# Reading the interface between an antibody and a DUF2789 protein

The target is a bacterial DUF2789 domain-containing protein. Its binding site is a largely acidic surface of helices and loops.

Target sequence: MEPLVHDLPALFAQLGMANDELSLHRFVHDHHLDNETLLPEANFWSAAQASFLRDALWHDSDWCEAIDLLDVMLRQPR

Starting antibody Fv: VH: QVQLVQSGAEVKKPGASVKVSCKASGYTFTHQYINWVRQAPGQGLEWMGEIPTNDGKTYYDEKFQGRVTMTRDTSISTAYMELSRLRSDDTAVYYCARLEVTPRIRSAYWGQGTTVTVSS VL: DIQMTQSPSFLSASVGDRVTITCRASQSIRSSLAWYQQKPEKAPKRLIYHASNLQSGVPSRFSGSGSGTEFTLTISSLQPEDFATYYCQQTWGTRKTFGQGTKLEIK

The predicted pose of the binder on its target:
């Protein structure tokens, strides 16, 4: 069933990850995405997670905004 | 110095297949996608599909579904596009390109193009 | 699928003219639009990304504007080298749909 909300916590839940604020911040703190790597191709995704991200972008889904937000957050300087 | 270097021109008869190669350099091949775009003489640009080169799971435009196969060989950083059951209206220049635009990735790169002529 | 429609399809103009090309998307793509210039027998060259950002090395006479469903490429004073075909391209998600093109010819 498609969720009513497509924000970052909902995206984490869709990816099978803990989605409370602390878990979101820990994930972003622990993972970095360099500027030449597309988000779905990062090495920290499972095959299923990468496939979901690619398919969500392919279908121009309601997830695109949350995926773009995550992309920006993962590339910020540490 | 990202470069995309394509194979040479091809002349084919209707019903044949063509396979165009695209060798990439200057970046980590598996971290980006390769797109294929064609342009028939006097016509506009037509996006055909893309291949995420890491896992090779392709996305094709509906117009080409069933006739196009996009593959890659990560050991030599090369993508391929094969178009089968060629018709005269498949005569075009075929480009490979890196076209992704994200908040951080803002560069586009094109191969030099490969002319495919389909004639009886 | 998101459809991209350019207008006009053909434009005739003189050196020094101000030229405007419009692109419409069938649904909102926010600012996810690029503009390309293509000269005969050459690969396209990207001029504008994210609707309004000028690519490095592109002359400042080129500018882009718009968001949502309507976008505009403007050339403030045409030069002889600007006679070419121009394409918009949506860059929302994975699909990279092009407009049909606008051929800009010398008057």
């Amino acid at each position: 069933m498609e969720p009513l909300v497509h924000d970052l916590p909902a995206l984490f839940a869709q990816l099978g990850m803990a989605n409370d604020e602390l878990s979101l911040h820990r994930f972003v703190h622990d993972h970095h995405l360099d500027n030449e790597t597309l988000l779905p191709e990062a090495n920290f995704w499972s095959a299923a997670q990468a496939s979901f991200l690619r398919d969500a972008l392919w279908h121009d889904s309601d997830w695109c905004e949350a995926i773009d937000l995550l992309d920006v957050m993962l590339r910020q300087p540490r | 110095q990202v470069q995309l270097v394509q194979s040479g021109a091809e002349v084919k008869k209707p019903g044949a297949s063509v396979k165009v190669s695209c060798k990439a350099s200057g970046y980590t091949f598996t971290h980006q996608y390769i797109n294929w775009v064609r342009q028939a003489p006097g016509q506009g640009l037509e996006w055909m599909g893309e291949i995420p080169t890491n896992d090779g799971k392709t996305y094709y435009d509906e117009k080409f579904q069933g006739r196009v196969t996009m593959t890659r060989d990560t050991s030599i950083s090369t993508a391929y596009m094969e178009l089968s059951r060629l018709r005269s209206d498949d005569t075009a220049v075929y480009y490979c390109a890196r076209l992704e635009v994200t908040p951080r990735i803002r560069s586009a790169y094109w191969g030099q193009g490969t002319t495919v002529t389909v004639s009886s | 699928d998101i459809q991209m429609t350019q207008s006009p399809s053909f434009l005739s103009a003189s050196v020094g003219d101000r030229v405007t090309i419009t692109c419409r998307a069938s649904q909102s793509i926010r600012s996810s639009l690029a503009w390309y210039q293509q000269k005969p027998e050459k690969a396209p060259k990207r001029l504008i990304y994210h609707a309004s950002n000028l690519q490095s090395g592109v002359p400042s006479r080129f500018s882009g504007s718009g968001s949502g469903t309507e976008f505009t490429l403007t050339i403030s004073s045409l030069q002889p080298e600007d006679f070419a075909t121009y394409y918009c391209q949506q860059t929302w998600g994975t699909r990279k749909t092009f407009g049909q093109g606008t051929k800009l010819e010398i008057k």

Numbering is sequential along each chain. Initially, the heavy chain covers target residues N35 to E41 and the helix carrying R54, the light chain reaches target D60 to E65, and both meet target W58.

All structures and binding outcomes here come from computation, and none is measured. Each mutant is built on and compared with the baseline, the best design so far.

## Mutant 1

Problem: What follows from heavy-chain H31Y and Q32Y in CDR-H1, with R104K in CDR-H3?

Solution: Predicted binding is weaker. In the baseline, heavy-chain H31 hydrogen-bonds to target T37, heavy-chain Q32 bonds to the target E36 backbone, and heavy-chain R104 grazes target N35. Two tyrosines may crowd this loop, but the mutant has no reliable pose.

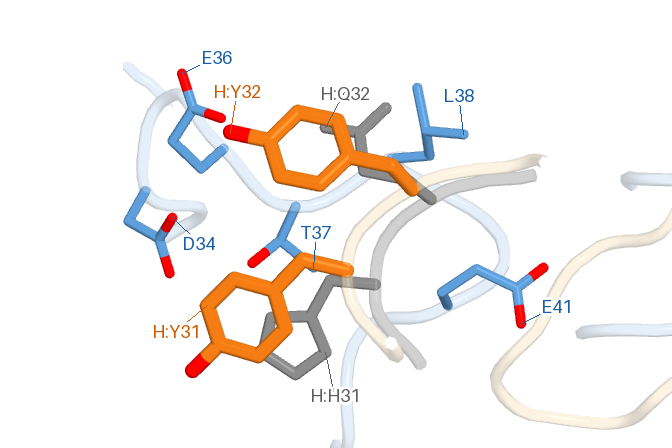
Heavy-chain H31Y and Q32Y overlaid near target E36 and T37, with old side chains gray, new ones orange and target residues blue. In every panel, a dashed line is a polar contact in that particular model; a bond that most other predictions lack is treated as absent in the text.

## Mutant 2

Problem: How does heavy-chain T30L in CDR-H1 fare with light-chain W92L and R95E in CDR-L3?

Solution: Predicted affinity falls. Heavy-chain T30 only brushes target E41, whereas light-chain W92 rests against target D60 and C64, and light-chain R95 against target W58. The new pose is uncertain, but lost packing and added negative charge are plausible costs.

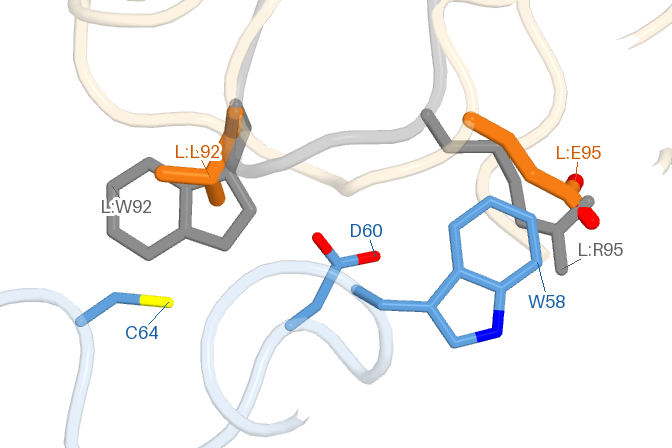
Light-chain W92L and R95E overlaid near target W58, D60 and C64.

## Mutant 3

Problem: What does heavy-chain Y33E do in CDR-H1?

Solution: Predicted binding is much weaker. The tyrosine lies against target L38 and E41 and hydrogen-bonds to E41. No dependable pose emerges, and glutamate probably sacrifices that packing while bringing like charges together.

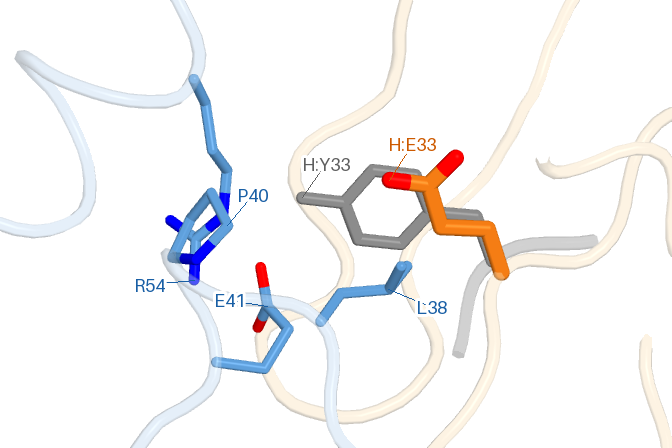
Heavy-chain Y33E overlaid near target L38 and E41.

## Mutant 4

Problem: Where do heavy-chain T30R, H31L and R104Q leave the design?

Solution: It comes out far behind in the prediction, with its placement unresolved. Leucine cannot reproduce the side-chain hydrogen bond from heavy-chain H31 to target T37. The other two positions make only glancing baseline contacts, but their effects cannot be separated out.

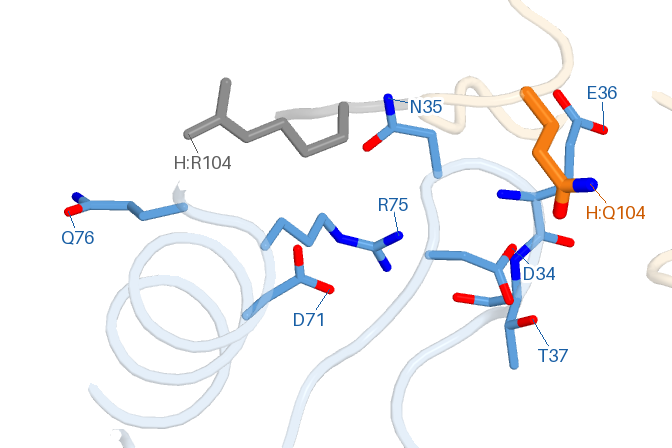
Heavy-chain R104Q overlaid near target N35, D71 and R75.

## Mutant 5

Problem: How does heavy-chain Y33L compare with the baseline?

Solution: It is expected to be a weaker binder and has no clear pose. Leucine lacks the ring and hydroxyl that meet target L38 and E41. It costs less than glutamate, perhaps because it is hydrophobic and uncharged.

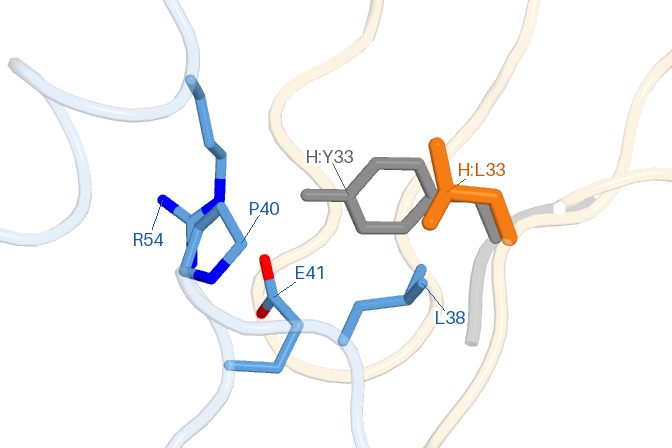
Heavy-chain Y33L overlaid near target L38 and E41.

## Mutant 6

Problem: What happens with heavy-chain P52L in CDR-H2, heavy-chain I105M in CDR-H3 and light-chain W92R?

Solution: Predicted affinity falls sharply. Three packing sites change together: the proline against target R54, the isoleucine against target N35 and E36, and the tryptophan against target D60 and C64. No trustworthy pose shows which matters.

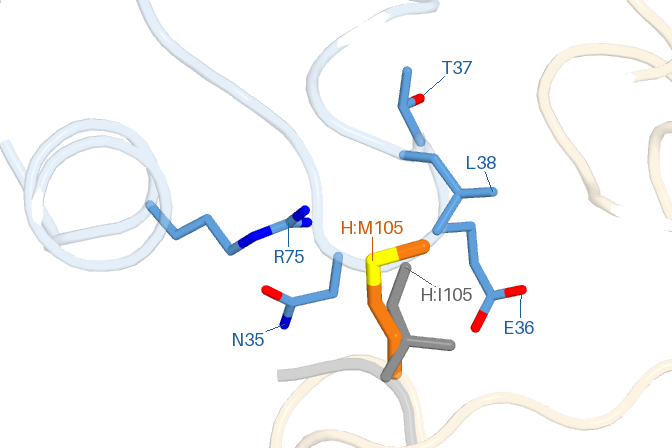
Heavy-chain I105M overlaid near target N35 and E36.

## Mutant 7

Problem: How do heavy-chain Q32L, heavy-chain R98Q in CDR-H3 and light-chain R30Y in CDR-L1 perform?

Solution: The mutant greatly underperforms in silico and cannot be placed reliably. Its side chains cannot keep the salt bridges from heavy-chain R98 to target E36 and light-chain R30 to target E65, or heavy-chain Q32's hydrogen bond. Shedding positive charge probably hurts on this acidic surface.

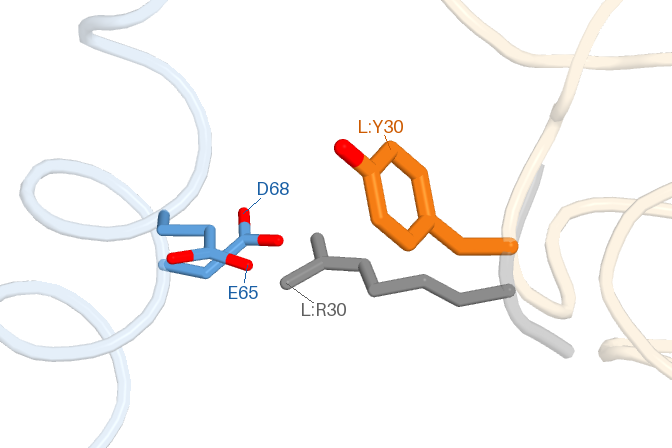
Light-chain R30Y overlaid near target E65 and D68.

## Mutant 8

Problem: What is the effect of heavy-chain P52E?

Solution: Predicted binding is far weaker, with no settled pose. Glutamate could in principle pair with target R54, but proline's packing against that arginine, or its restraint of the loop, apparently matters more.

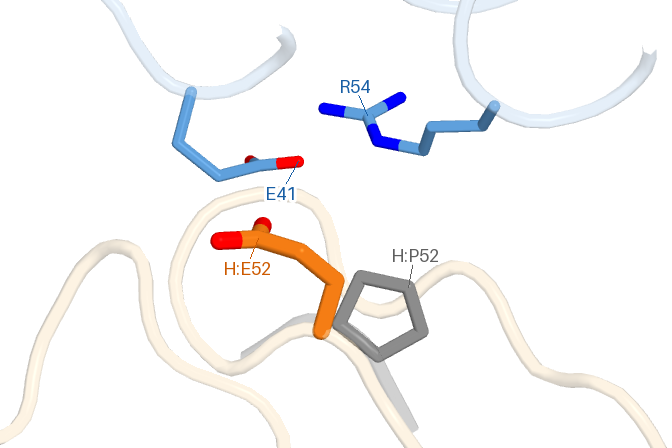
Heavy-chain P52E overlaid near target E41 and R54.

## Mutant 9

Problem: What does heavy-chain P52N do?

Solution: Predicted affinity falls steeply, and the pose is again uncertain. Neutral asparagine is also a poor replacement beside target R54, which suggests that proline's shape matters more than charge here.

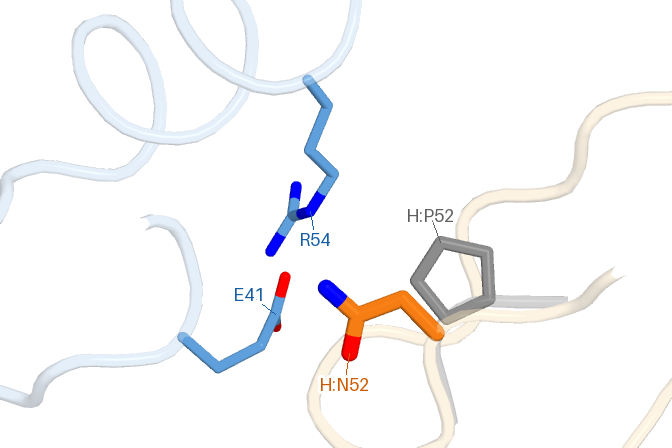
Heavy-chain P52N overlaid near target E41 and R54.

## Mutant 10

Problem: How does light-chain R30Y fare alone?

Solution: It comes out behind in the prediction. Tyrosine cannot replace arginine's salt bridge to target E65, and its own contacts are unresolved. The loss is smaller than in mutant 7, implying that the heavy-chain changes there add a cost.

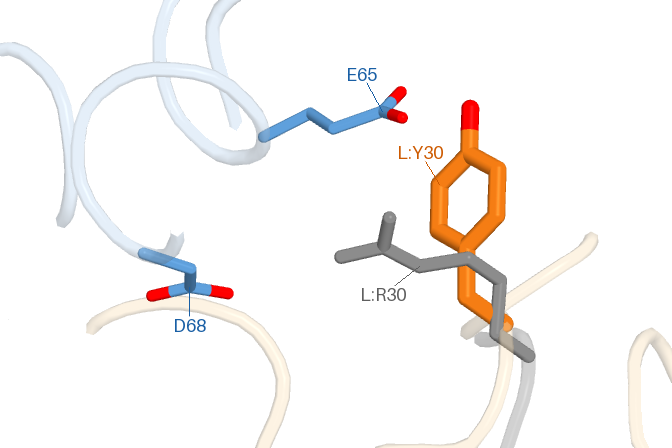
Light-chain R30Y with target E65 and D68.

## Mutant 11

Problem: What results from heavy-chain Y33F and I105H, with light-chain T94V in CDR-L3?

Solution: Predicted binding is about the same, so the baseline stays. The pose differs, however. Heavy-chain residue 33 leaves target L38 and E41 for V72 and Q76. Heavy-chain residue 105 trades target N35 and E36 for a hydrogen bond to D68, and light-chain residue 94 leaves target L57 and W58 for P77. The tie therefore says little about these changes in the original pose.

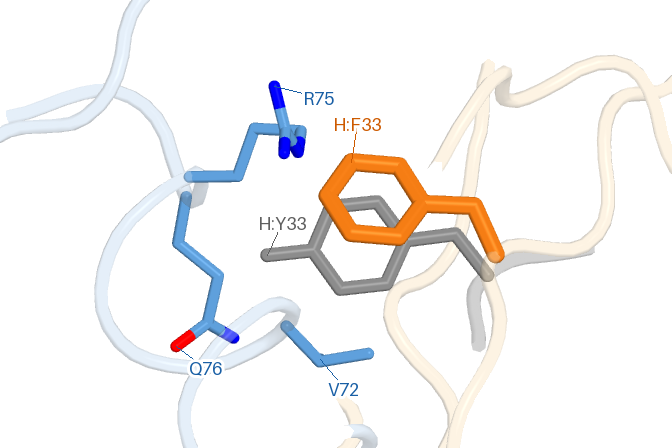
Heavy-chain Y33F near target V72 and Q76, with the old binder laid onto the new pose.

## Mutant 12

Problem: How does heavy-chain H31R combine with heavy-chain P52N and N54D in CDR-H2?

Solution: The mutant is expected to be a much weaker binder and lacks a credible pose. The histidine bonding to target T37 and the asparagine skimming target E41 are both replaced, but heavy-chain P52N, very costly alone, could explain the result.

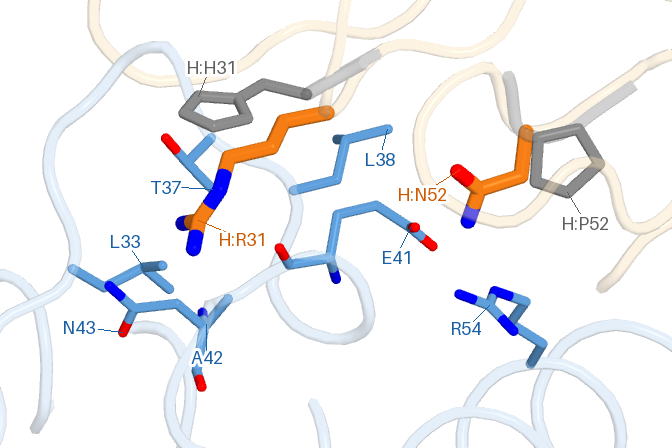
Heavy-chain H31R and P52N overlaid near target T37, E41 and R54.

## Mutant 13

Problem: How does light-chain W92R fare alone?

Solution: Predicted affinity rises sharply, and this becomes the baseline. Where tryptophan packs against target D60 and C64, arginine packs against D60 and forms a salt bridge with it. Charge pairing appears to outweigh two lost hydrogen bonds, from heavy-chain K57 to target S51 and between the backbones of light-chain T94 and target L57. Mutant 6's loss thus probably stems from its heavy-chain changes.

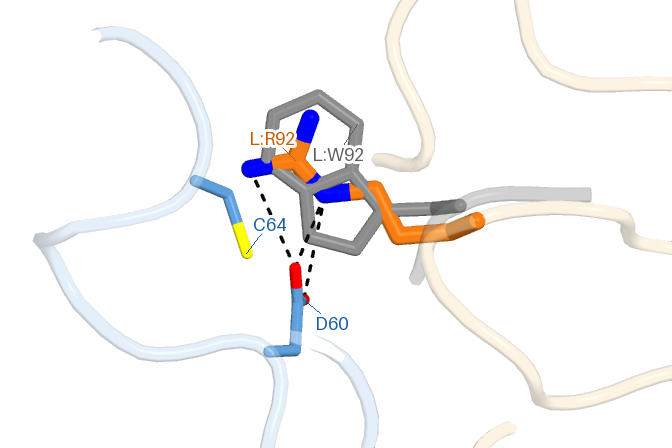
Light-chain W92R with target D60 and C64.

## Mutant 14

Problem: What follows from heavy-chain H31T and Q32L with light-chain T94N?

Solution: Predicted binding is much weaker. The heavy-chain changes replace hydrogen-bond partners of target T37 and E36, while the light-chain change alters a contact with target W58. The pose is unreliable, and no single cause is isolated.

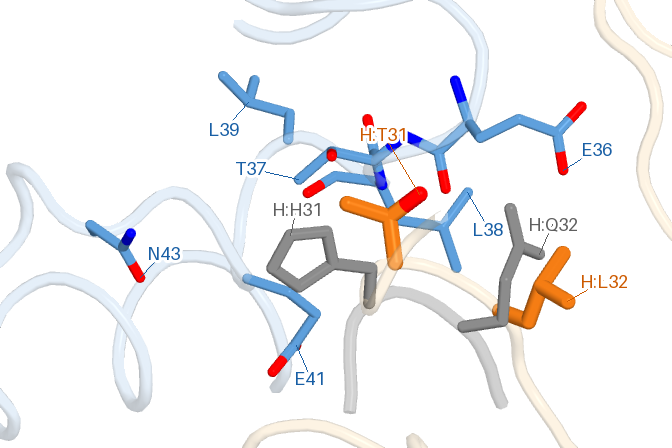
Heavy-chain H31T and Q32L overlaid near target E36, T37 and L38.

## Mutant 15

Problem: What is the effect of light-chain R95L?

Solution: It underperforms in silico. In this baseline the arginine lies against target W58 and hydrogen-bonds to its backbone. Leucine hardly reaches that residue, probably being too short, and its side chain offers no hydrogen bond.

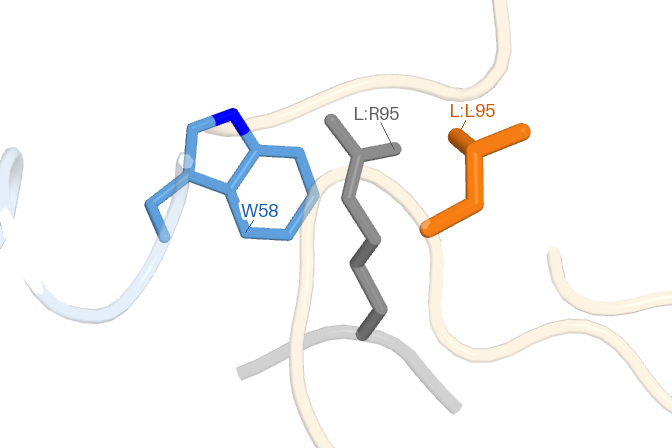
Light-chain R95L with target W58.

## Mutant 16

Problem: What does heavy-chain H31Y do alone?

Solution: Predicted affinity falls a long way, leaving no convincing pose. Histidine packs against and hydrogen-bonds to target T37, while its backbone pairs with that of target L38. The larger tyrosine may disrupt this close fit.

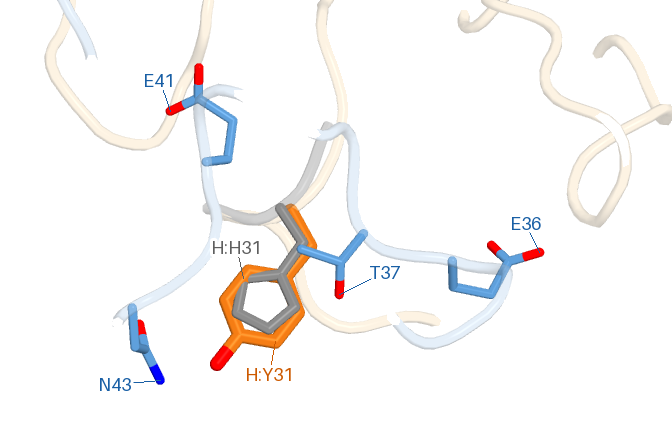
Heavy-chain H31Y overlaid near target E36 and T37.

## Mutant 17

Problem: How do heavy-chain N54S, R104G and I105L perform together?

Solution: The mutant comes out ahead in the prediction and becomes the baseline. Serine hydrogen-bonds to target E41 and R54, which asparagine only skims. Glycine replaces arginine's packing against target N35 and R75 with backbone hydrogen bonds to D71 and R75. Leucine keeps isoleucine's contact with target N35 and exchanges E36 for L38.

Elsewhere, heavy-chain E50 and P103 gain packing against target W58 and D68, respectively. Light-chain R30 gains a bond to the target D60 backbone but loses its salt bridge to target E65, and light-chain R92 loses its bridge to target D60. Smaller side chains may let the loops settle closer, though no change earns the credit alone.

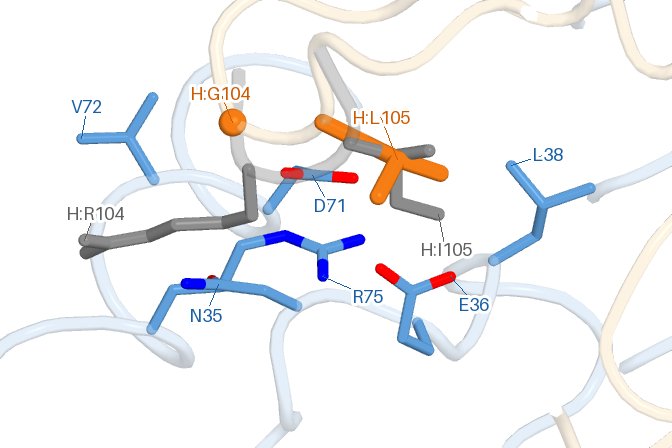
Heavy-chain R104G and I105L near target N35, L38, D71 and R75, with the old binder laid onto the new pose.

## Mutant 18

Problem: What results from heavy-chain S54N and L105I with light-chain R95L?

Solution: Predicted binding is weaker. Asparagine loses serine's hydrogen bonds to target E41 and R54, and isoleucine meets target E36 instead of N35 and L38. Light-chain residue 95 scarcely contacts target W58 either way. The contacts just gained by heavy-chain E50 and light-chain R30 also disappear, so the cost may be shared.

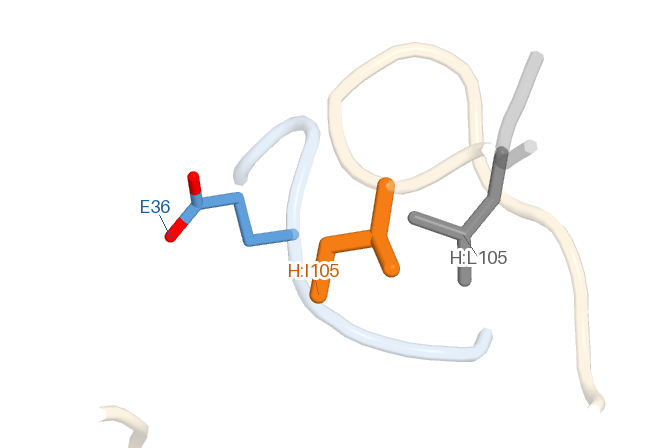
Heavy-chain L105I near target E36, with the old binder laid onto the new pose.

## What this target wants

Mutant 17 is the best overall, carrying light-chain W92R and heavy-chain N54S, R104G and I105L. Its predicted binding is far stronger than the starting design's, and its interface is modelled with moderate confidence.

Final design: VH: QVQLVQSGAEVKKPGASVKVSCKASGYTFTHQYINWVRQAPGQGLEWMGEIPTSDGKTYYDEKFQGRVTMTRDTSISTAYMELSRLRSDDTAVYYCARLEVTPGLRSAYWGQGTTVTVSS VL: DIQMTQSPSFLSASVGDRVTITCRASQSIRSSLAWYQQKPEKAPKRLIYHASNLQSGVPSRFSGSGSGTEFTLTISSLQPEDFATYYCQQTRGTRKTFGQGTKLEIK

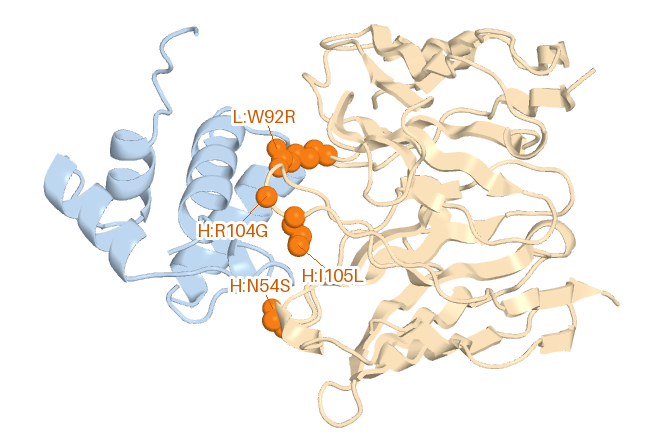
The final complex, with the target pale blue, the binder pale orange and side chains that differ from the start as orange spheres.

Along target N35 to E41, the predictions favor heavy-chain H31 and Q32 for hydrogen bonds, aromatic Y33 for packing and R98 for a salt bridge. Around target R54, they favor rigid P52, small polar S54 and acidic D55 on the heavy chain. Heavy-chain G104 offers its backbone to target D71 and R75, and heavy-chain L105 covers target L38, though these two and the serine are supported only as a set.

On the light chain, the predictions favor positive charge. In the final model, light-chain R30 forms salt bridges with target D60 and D62, and light-chain R92 with target D68. Target W58 is surrounded by heavy-chain W47, E50 and Y59 and light-chain T94 and K96.

The predictions disfavor replacing heavy-chain P52, putting tyrosine at heavy-chain 31, putting leucine or especially glutamate at heavy-chain 33, and giving up the light-chain arginines at 30 and 95.